Interviewer: The site mixes tryptophans, prolines and aliphatic side chains with charges of both signs. How does an antibody Fv cover the greasy parts without stranding the polar ones? The target is phenylalanyl-tRNA synthetase subunit beta from Microbacterium, possibly just one domain of it.

Target sequence: MHWRRWRSQARTRIAATGPLQSLTIAELRLSEQPLTIDPHPHRRVRAWVRFGETPARVEAIVARWTPDAVGIRFTIGGASHRCWVWLGAVETI

Starting Fv: VH: EVQLVESGAEVKKPGSSVKVSCKASGGTLSTYLISWVRQAPGQGLEWMGRILPLLGDTRYAQKFQGRVTITADESTSTAYMELSSLRSEDTAVYYCARSRRRRGKYAMAYWGQGTTVTVSS VL: QSALTQPASVSGSLGQSVTISCTGTSSDVRKYKIVSWYQQHPGKAPNLMIYDTKPASGVSNRFSGSKSGNTASLTISGLQAEDEADYYCSSYDSSGIGVFGGGTKLTVL

Co-folded model of the target and the binder:
Amino acid sequence: MHWRRWRSQARTRIAATGPLQSLTIAELRLSEQPLTIDPHPHRRVRAWVRFGETPARVEAIVARWTPDAVGIRFTIGGASHRCWVWLGAVETI
Amino acid sequence: EVQLVESGAEVKKPGSSVKVSCKASGGTLSTYLISWVRQAPGQGLEWMGRILPLLGDTRYAQKFQGRVTITADESTSTAYMELSSLRSEDTAVYYCARSRRRRGKYAMAYWGQGTTVTVSS
Amino acid sequence: QSALTQPASVSGSLGQSVTISCTGTSSDVRKYKIVSWYQQHPGKAPNLMIYDTKPASGVSNRFSGSKSGNTASLTISGLQAEDEADYYCSSYDSSGIGVFGGGTKLTVL
Repeated sequence: MHWRRWRSQARTRIAATGPLQSLTIAELRLSEQPLTIDPHPHRRVRAWVRFGETPARVEAIVARWTPDAVGIRFTIGGASHRCWVWLGAVETI
Repeated sequence: EVQLVESGAEVKKPGSSVKVSCKASGGTLSTYLISWVRQAPGQGLEWMGRILPLLGDTRYAQKFQGRVTITADESTSTAYMELSSLRSEDTAVYYCARSRRRRGKYAMAYWGQGTTVTVSS
Repeated sequence: QSALTQPASVSGSLGQSVTISCTGTSSDVRKYKIVSWYQQHPGKAPNLMIYDTKPASGVSNRFSGSKSGNTASLTISGLQAEDEADYYCSSYDSSGIGVFGGGTKLTVL
């Protein structure tokens, strides 16, 4: 119980260190590869994200993807976040 | 380097099914495209389908839609291809292949040794 | 009929260069314009030689790719006896469905 609360507080502090990074339009290359959108996002994953230069590992829901990138949604301290990460930064729960 | 090892040769009767396995060692399958390609005797390569295992995202060539099922078991680093309603025309060597990490996802960079499936009455 | 057309055969002498063409016949296949090239020796699995225009990891610089319009080309310079094999181009359509060309038999004279 206490370790879950401690980890939540740590991620909240990390989320305040800078803007959430996301893959750029150029990196997504949507004109060169297909985009898949989950109409009912439900897949849970663990992903590395970055706030500013600070890495954080989050539990997220997959909303959309390309063959090499994943669009995720997650919550830290009640705040909602969305970003694109490389598929290699994601693993199953 | 990742190595892909496929299951052994199979002899099947028409109307039955075959399930070929593809086990990865020295790497993972979950974040890669895993493709299945077959080659009938004396013929060219034929793309059958692929899976992105982490997301359960499958694509099948139209010719095989309804007969092929591609799955993966991440706990064992193994992909599977099941082809049902076998015909003599399905006699071929069946290959699995894994993509590269990020750039080059559509390249089939690592190949299994091939599984010979013979369909005869 | 494959959506990627290759010549059935090409030949060249030791030390020369040869070029194998791969032409998309479907607008869907041409949308992505990325073509991979595979070498296959008899009885062996295919081997990735080129992704787009560059040799794959561990592949000699004698192998190169080029593209123009809906045609990709594989060029093999300094032909060696070991280059005698079947060569396949491959690409993907707009729905992520893969396709192979019909293959080209290279004979080294």

Designer: We can explore that by comparing each design with the incumbent, the best so far. All structures and outcomes come from computationally predicting and rating interfaces, with nothing measured. Binder residues carry VH or VL, and unprefixed residues are the target's. Numbering is sequential along each chain, following no antibody scheme.

Interviewer: What does VH L54W do?

Designer: It ranks lower. The CDR-H2 leucine rests against T92, whereas the tryptophan cannot be placed reliably. The indole may be too bulky here.

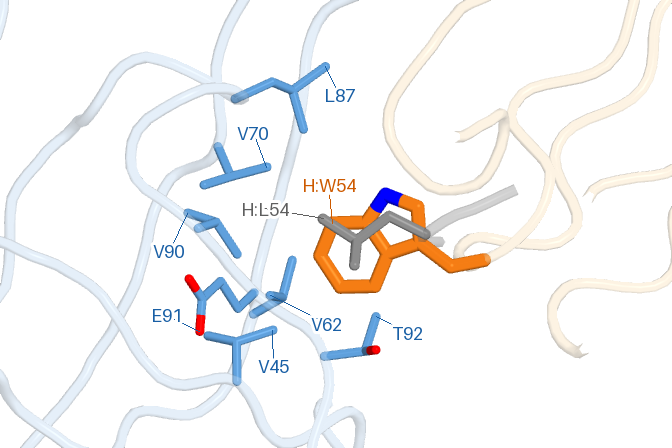
VH L54W near target V45, V62, L87 and T92, with the old side chain gray, the new one orange and target residues blue. These views use one predicted model apiece and draw its polar contacts as dashes; some don't hold up in repeat predictions, and the text doesn't count them.

Interviewer: And VH G56Q, in the same loop?

Designer: The ranking hardly moves, so glycine stays. Glutamine lies against R43, which glycine only grazes, but the added contact brings no evident benefit.

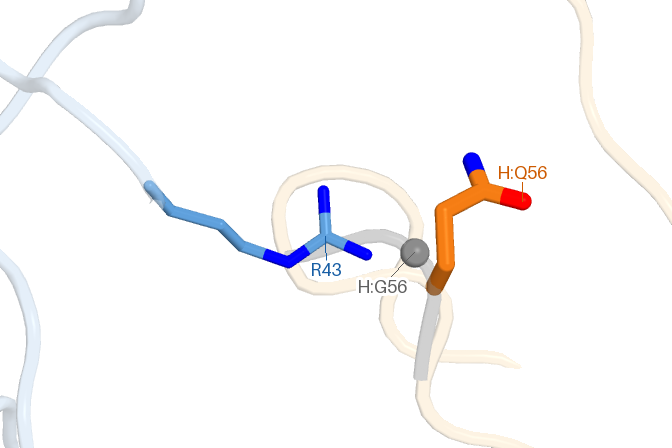
VH G56Q beside target R43.

Interviewer: What about VH D57F?

Designer: A large predicted loss. This CDR-H2 aspartate sits against W65 and hydrogen-bonds to it. Phenylalanine has no dependable placement, plausibly because it cannot supply that bond.

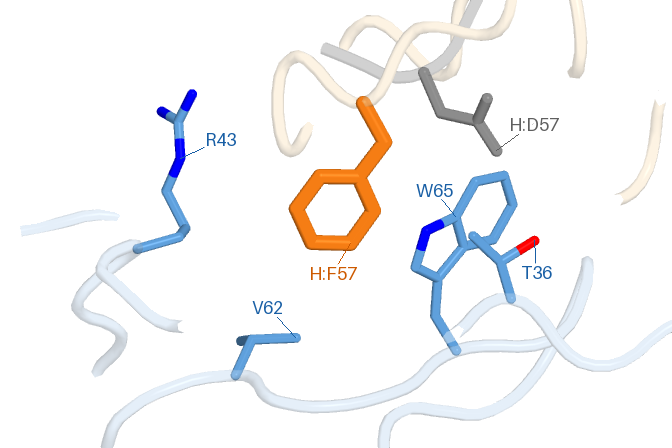
VH D57F with target T36, R43, V62 and W65.

Interviewer: How does VH R102K fare in CDR-H3?

Designer: About level, and it is not kept. Arginine lies against W86 and lysine finds no lasting partner, so that particular contact seems dispensable.

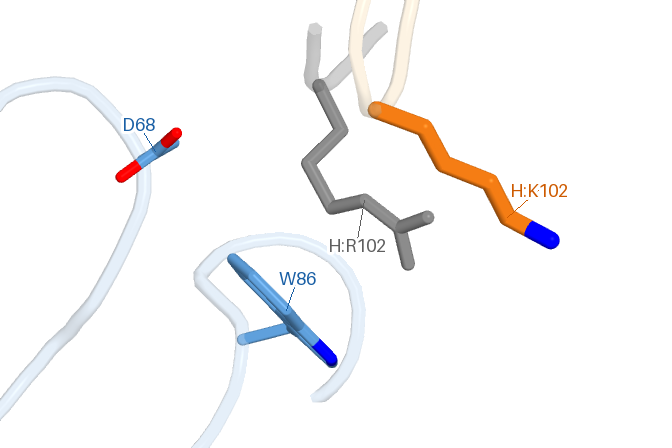
VH R102K with target D68 and W86.

Interviewer: What happens with VH T28S + VH R101V?

Designer: This design ranks higher and becomes the incumbent. VH position 28, in CDR-H1, has no stable contact before or after. In CDR-H3, valine meets P67 and D68, where arginine had no steady partner. VH G104 gains a backbone hydrogen bond to D68, VL K33 a salt bridge with E32, and VH R59 contact with P34, while VH K105 leaves D68 and VL Y32 leaves E32. The compact valine may help seat the loop, but neither mutation is isolated here.

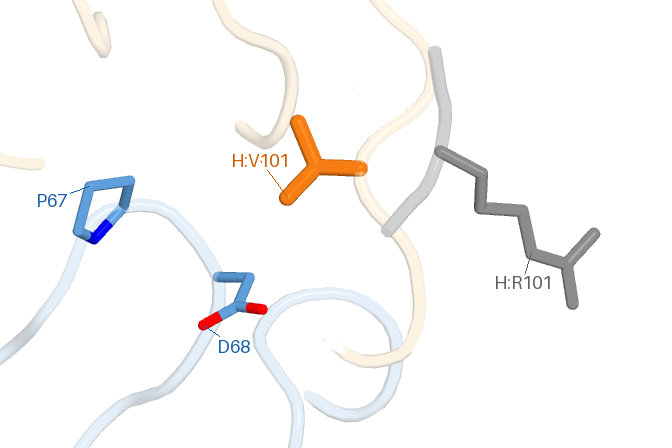
VH R101V with target P67 and D68.

Interviewer: And VL S95I, in CDR-L3?

Designer: A predicted loss. Both side chains only brush P34, but the VL K33 salt bridge disappears, as do the contacts of VH R59 with P34 and VH R103 with W86. The branched side chain may disturb the fit indirectly.

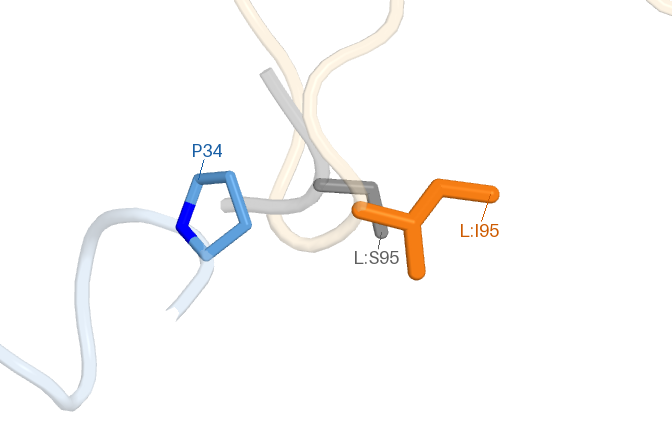
VL S95I beside target P34.

Interviewer: What does VL I34Y do in CDR-L1?

Designer: It is effectively a tie, so isoleucine stays. Tyrosine reaches R29 more fully, and VH Y106 gains a hydrogen bond to Q33 and contact with P67. The contacts do not explain the flat result.

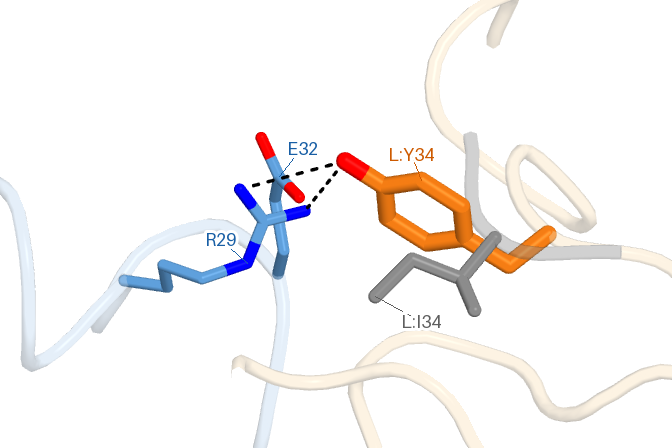
VL I34Y with target R29 and E32.

Interviewer: How about VH R59G?

Designer: It ranks far lower. The CDR-H2 arginine touches P34 and hydrogen-bonds to T36; with glycine, the modelled arrangement is uncertain. Losing that long polar reach, or loosening the backbone, could be responsible.

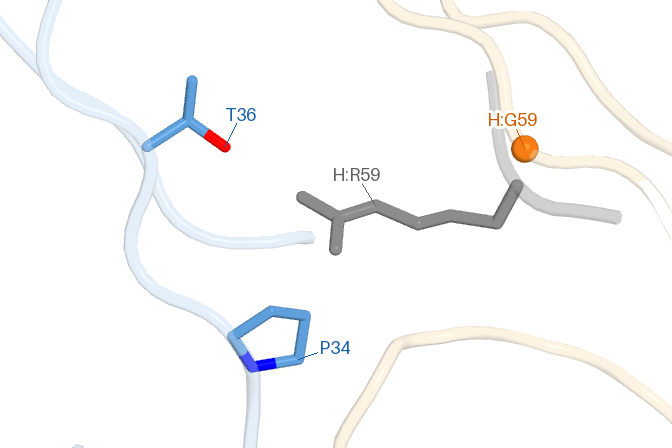
VH R59G with target P34 and T36.

Interviewer: And VH T31H + VH L55Y?

Designer: No appreciable change, and neither is carried forward. The CDR-H1 histidine keeps L87, adds G88 and hydrogen-bonds to the V90 backbone. The CDR-H2 tyrosine keeps W65 and the backbone hydrogen bond to R43, but trades V62 for V70. VH L52 shifts from L87 to P67, and VH Y106 engages Q33 and P67. The mutations could be neutral or could cancel.

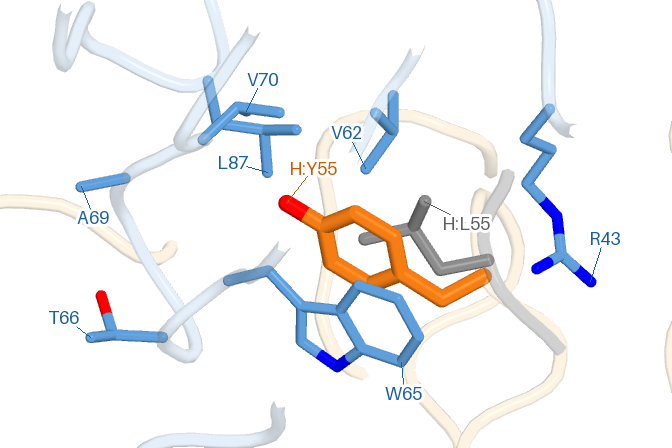
VH L55Y with target R43, V62, W65 and V70.

Interviewer: What comes of VH L33H?

Designer: A large predicted gain, making this the incumbent. The CDR-H1 leucine only skims P67. Histidine settles against it and hydrogen-bonds to its backbone, while VH Y106 also closes on that proline. Proline offers a nonpolar ring and a carbonyl acceptor, and histidine's flat ring with an NH donor probably suits both.

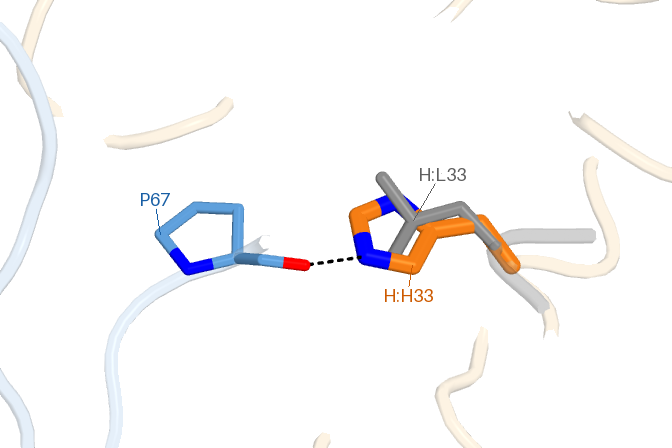
VH L33H beside target P67.

Interviewer: And VL G96D?

Designer: It ranks higher and takes over as incumbent. In CDR-L3, glycine scarcely reaches P34, whereas aspartate contacts both P34 and P67. R43 gains contact with VH L54 and a salt bridge with framework VH E74. Hydrogen bonds from VH L55 to R43 and VH R59 to T36 are lost, along with VL K33's packing against E32. The benefit may come from filling space by the prolines or from the wider rearrangement.

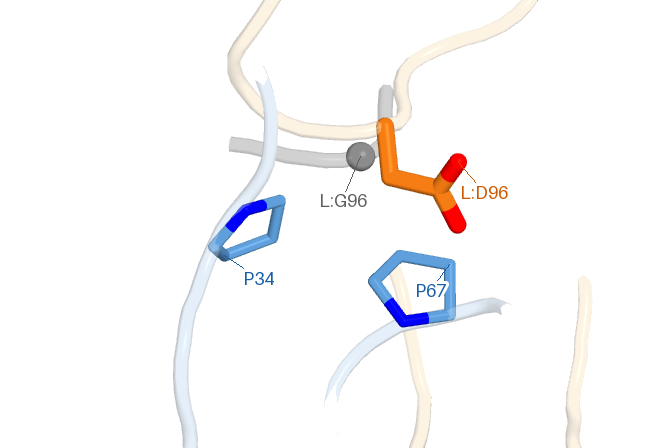
VL G96D with target P34 and P67.

Interviewer: What does VH L52I do in CDR-H2?

Designer: It comes out even, so leucine stays. Isoleucine contacts P67 instead of L87, which VH T31 picks up. VH L55 regains its bond to R43 but leaves V62, and VH L54 and VH E74 lose their new R43 contacts. These exchanges appear to balance.

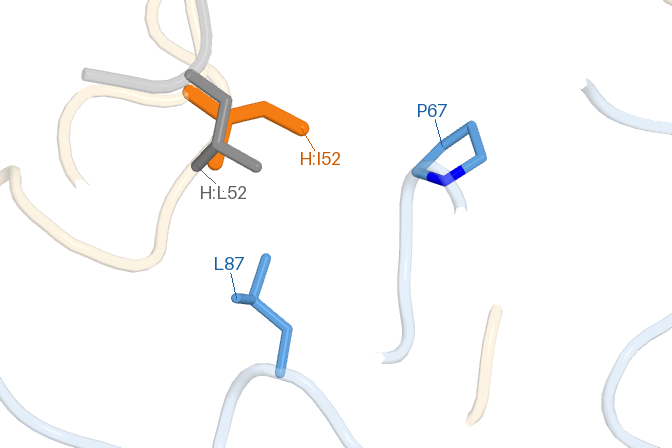
VH L52I with target P67 and L87.

Interviewer: And VH S30T, in CDR-H1?

Designer: The ranking is essentially unchanged, and the incumbent stands. Threonine's extra methyl firms up a glancing contact with T92, apparently to little effect.

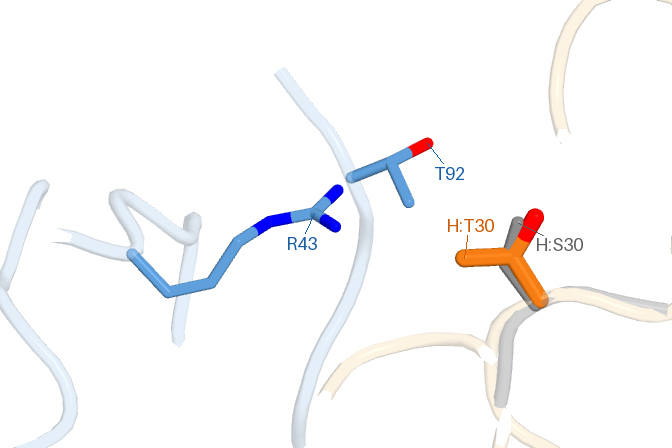
VH S30T with target R43 and T92.

Interviewer: How does VH D57L fare?

Designer: The predicted loss is large. Aspartate's hydrogen bond and packing with W65 give way to a leucine with no reliable position. Leucine is close to aspartate in shape, so this and the phenylalanine result suggest that polarity matters here.

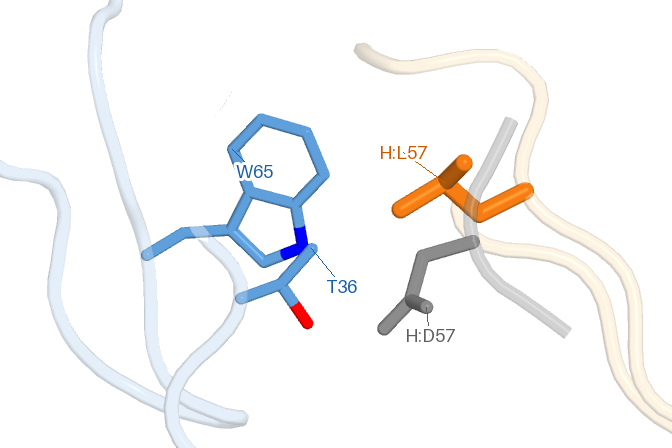
VH D57L with target T36 and W65.

Interviewer: What about VH H33L + VH V101R?

Designer: Restoring those starting residues ranks far lower. Leucine loses the P67 hydrogen bond and most of that contact, while arginine exchanges valine's D68 contact for a bond to the G88 backbone. The VH E74 salt bridge also goes, and gains elsewhere, including VH T31 against L87, do not compensate. This fits the histidine's earlier benefit, though the two effects are not separated.

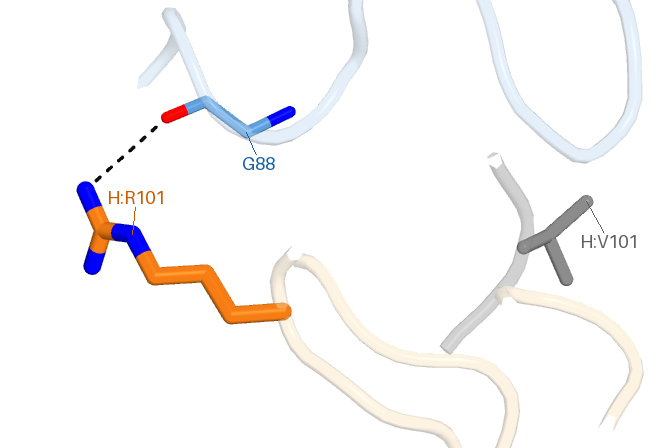
VH V101R near target G88, with the old binder laid onto the new pose.

Interviewer: And VH L55Y alone?

Designer: It ranks lower. Tyrosine keeps V62 and W65 and reaches V70, but gives up R43. VH L54 also loses V45, and VH D57 its packing against W65. The ring may crowd its neighbours in this incumbent; the earlier tie involved a different background and a second mutation.

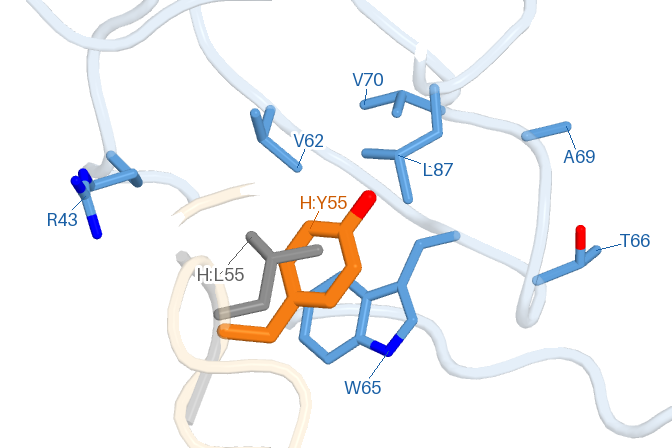
VH L55Y among target R43, V62, W65 and V70.

Interviewer: What does VL R30L do?

Designer: It makes no clear difference, and arginine stays. CDR-L1 loses a salt bridge with E32, and leucine finds no steady partner. VL K33 gains a hydrogen bond to the E32 backbone, which may compensate.

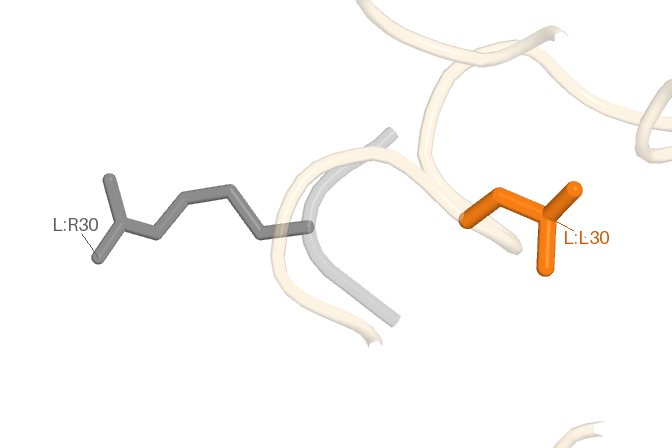
VL R30L, with the old binder laid onto the new pose and no target residue close enough to draw.

Interviewer: And VH H33L + VH L55F?

Designer: A large predicted loss. The leucine lets go of P67. Phenylalanine keeps V62 and W65, adds V70 and L87, and swaps packing against R43 for a backbone hydrogen bond. Meanwhile VH L52 loses L87, VH L54 its packing against R43, and VH E74 its salt bridge. Removing histidine probably contributes, but phenylalanine's share is unknown.

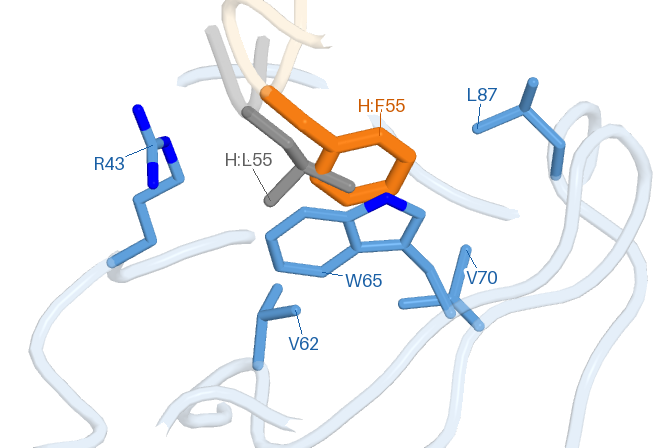
VH L55F with target R43, V62, W65, V70 and L87.

Interviewer: Which design ranks highest overall?

Designer: The one carrying VH T28S + VH L33H + VH R101V + VL G96D. It ranks far higher than the start, and its interface is predicted with confidence.

Its sequence: VH: EVQLVESGAEVKKPGSSVKVSCKASGGSLSTYHISWVRQAPGQGLEWMGRILPLLGDTRYAQKFQGRVTITADESTSTAYMELSSLRSEDTAVYYCARSRVRRGKYAMAYWGQGTTVTVSS VL: QSALTQPASVSGSLGQSVTISCTGTSSDVRKYKIVSWYQQHPGKAPNLMIYDTKPASGVSNRFSGSKSGNTASLTISGLQAEDEADYYCSSYDSSDIGVFGGGTKLTVL

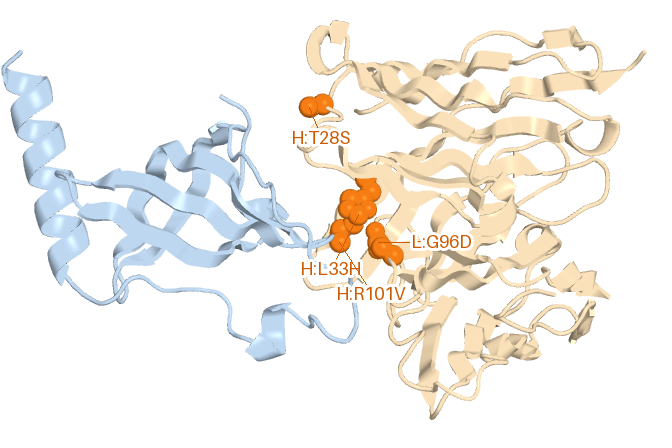
The whole final complex, with the target pale blue, the binder pale orange and side chains that differ from the start as orange spheres.

Interviewer: So what does this target want from a binder?

Designer: The predictions favor close packing paired with well-placed hydrogen bonds. Around P34, P67 and D68, that means a donor ring at VH H33, a long polar side chain at VH R59, and aspartate over glycine at VL D96. Compact VH V101 fits there too, though its support comes only from paired mutations. Beside W65, they favor the small acceptor VH D57.

VH L52, VH L54 and VH L55 provide aliphatic cover for L87, V45, V62 and W65. Modelled salt bridges join VH E74 to R43 and both VL K33 and VL R30 to E32, although the last appears replaceable.

The predictions argue against hydrophobic replacements for VH D57, glycine for VH R59, leucine for VH H33, isoleucine for VL S95, tryptophan for VH L54 and tyrosine alone for VH L55. Simply adding contact with R29, R43 or T92 brings no predicted gain.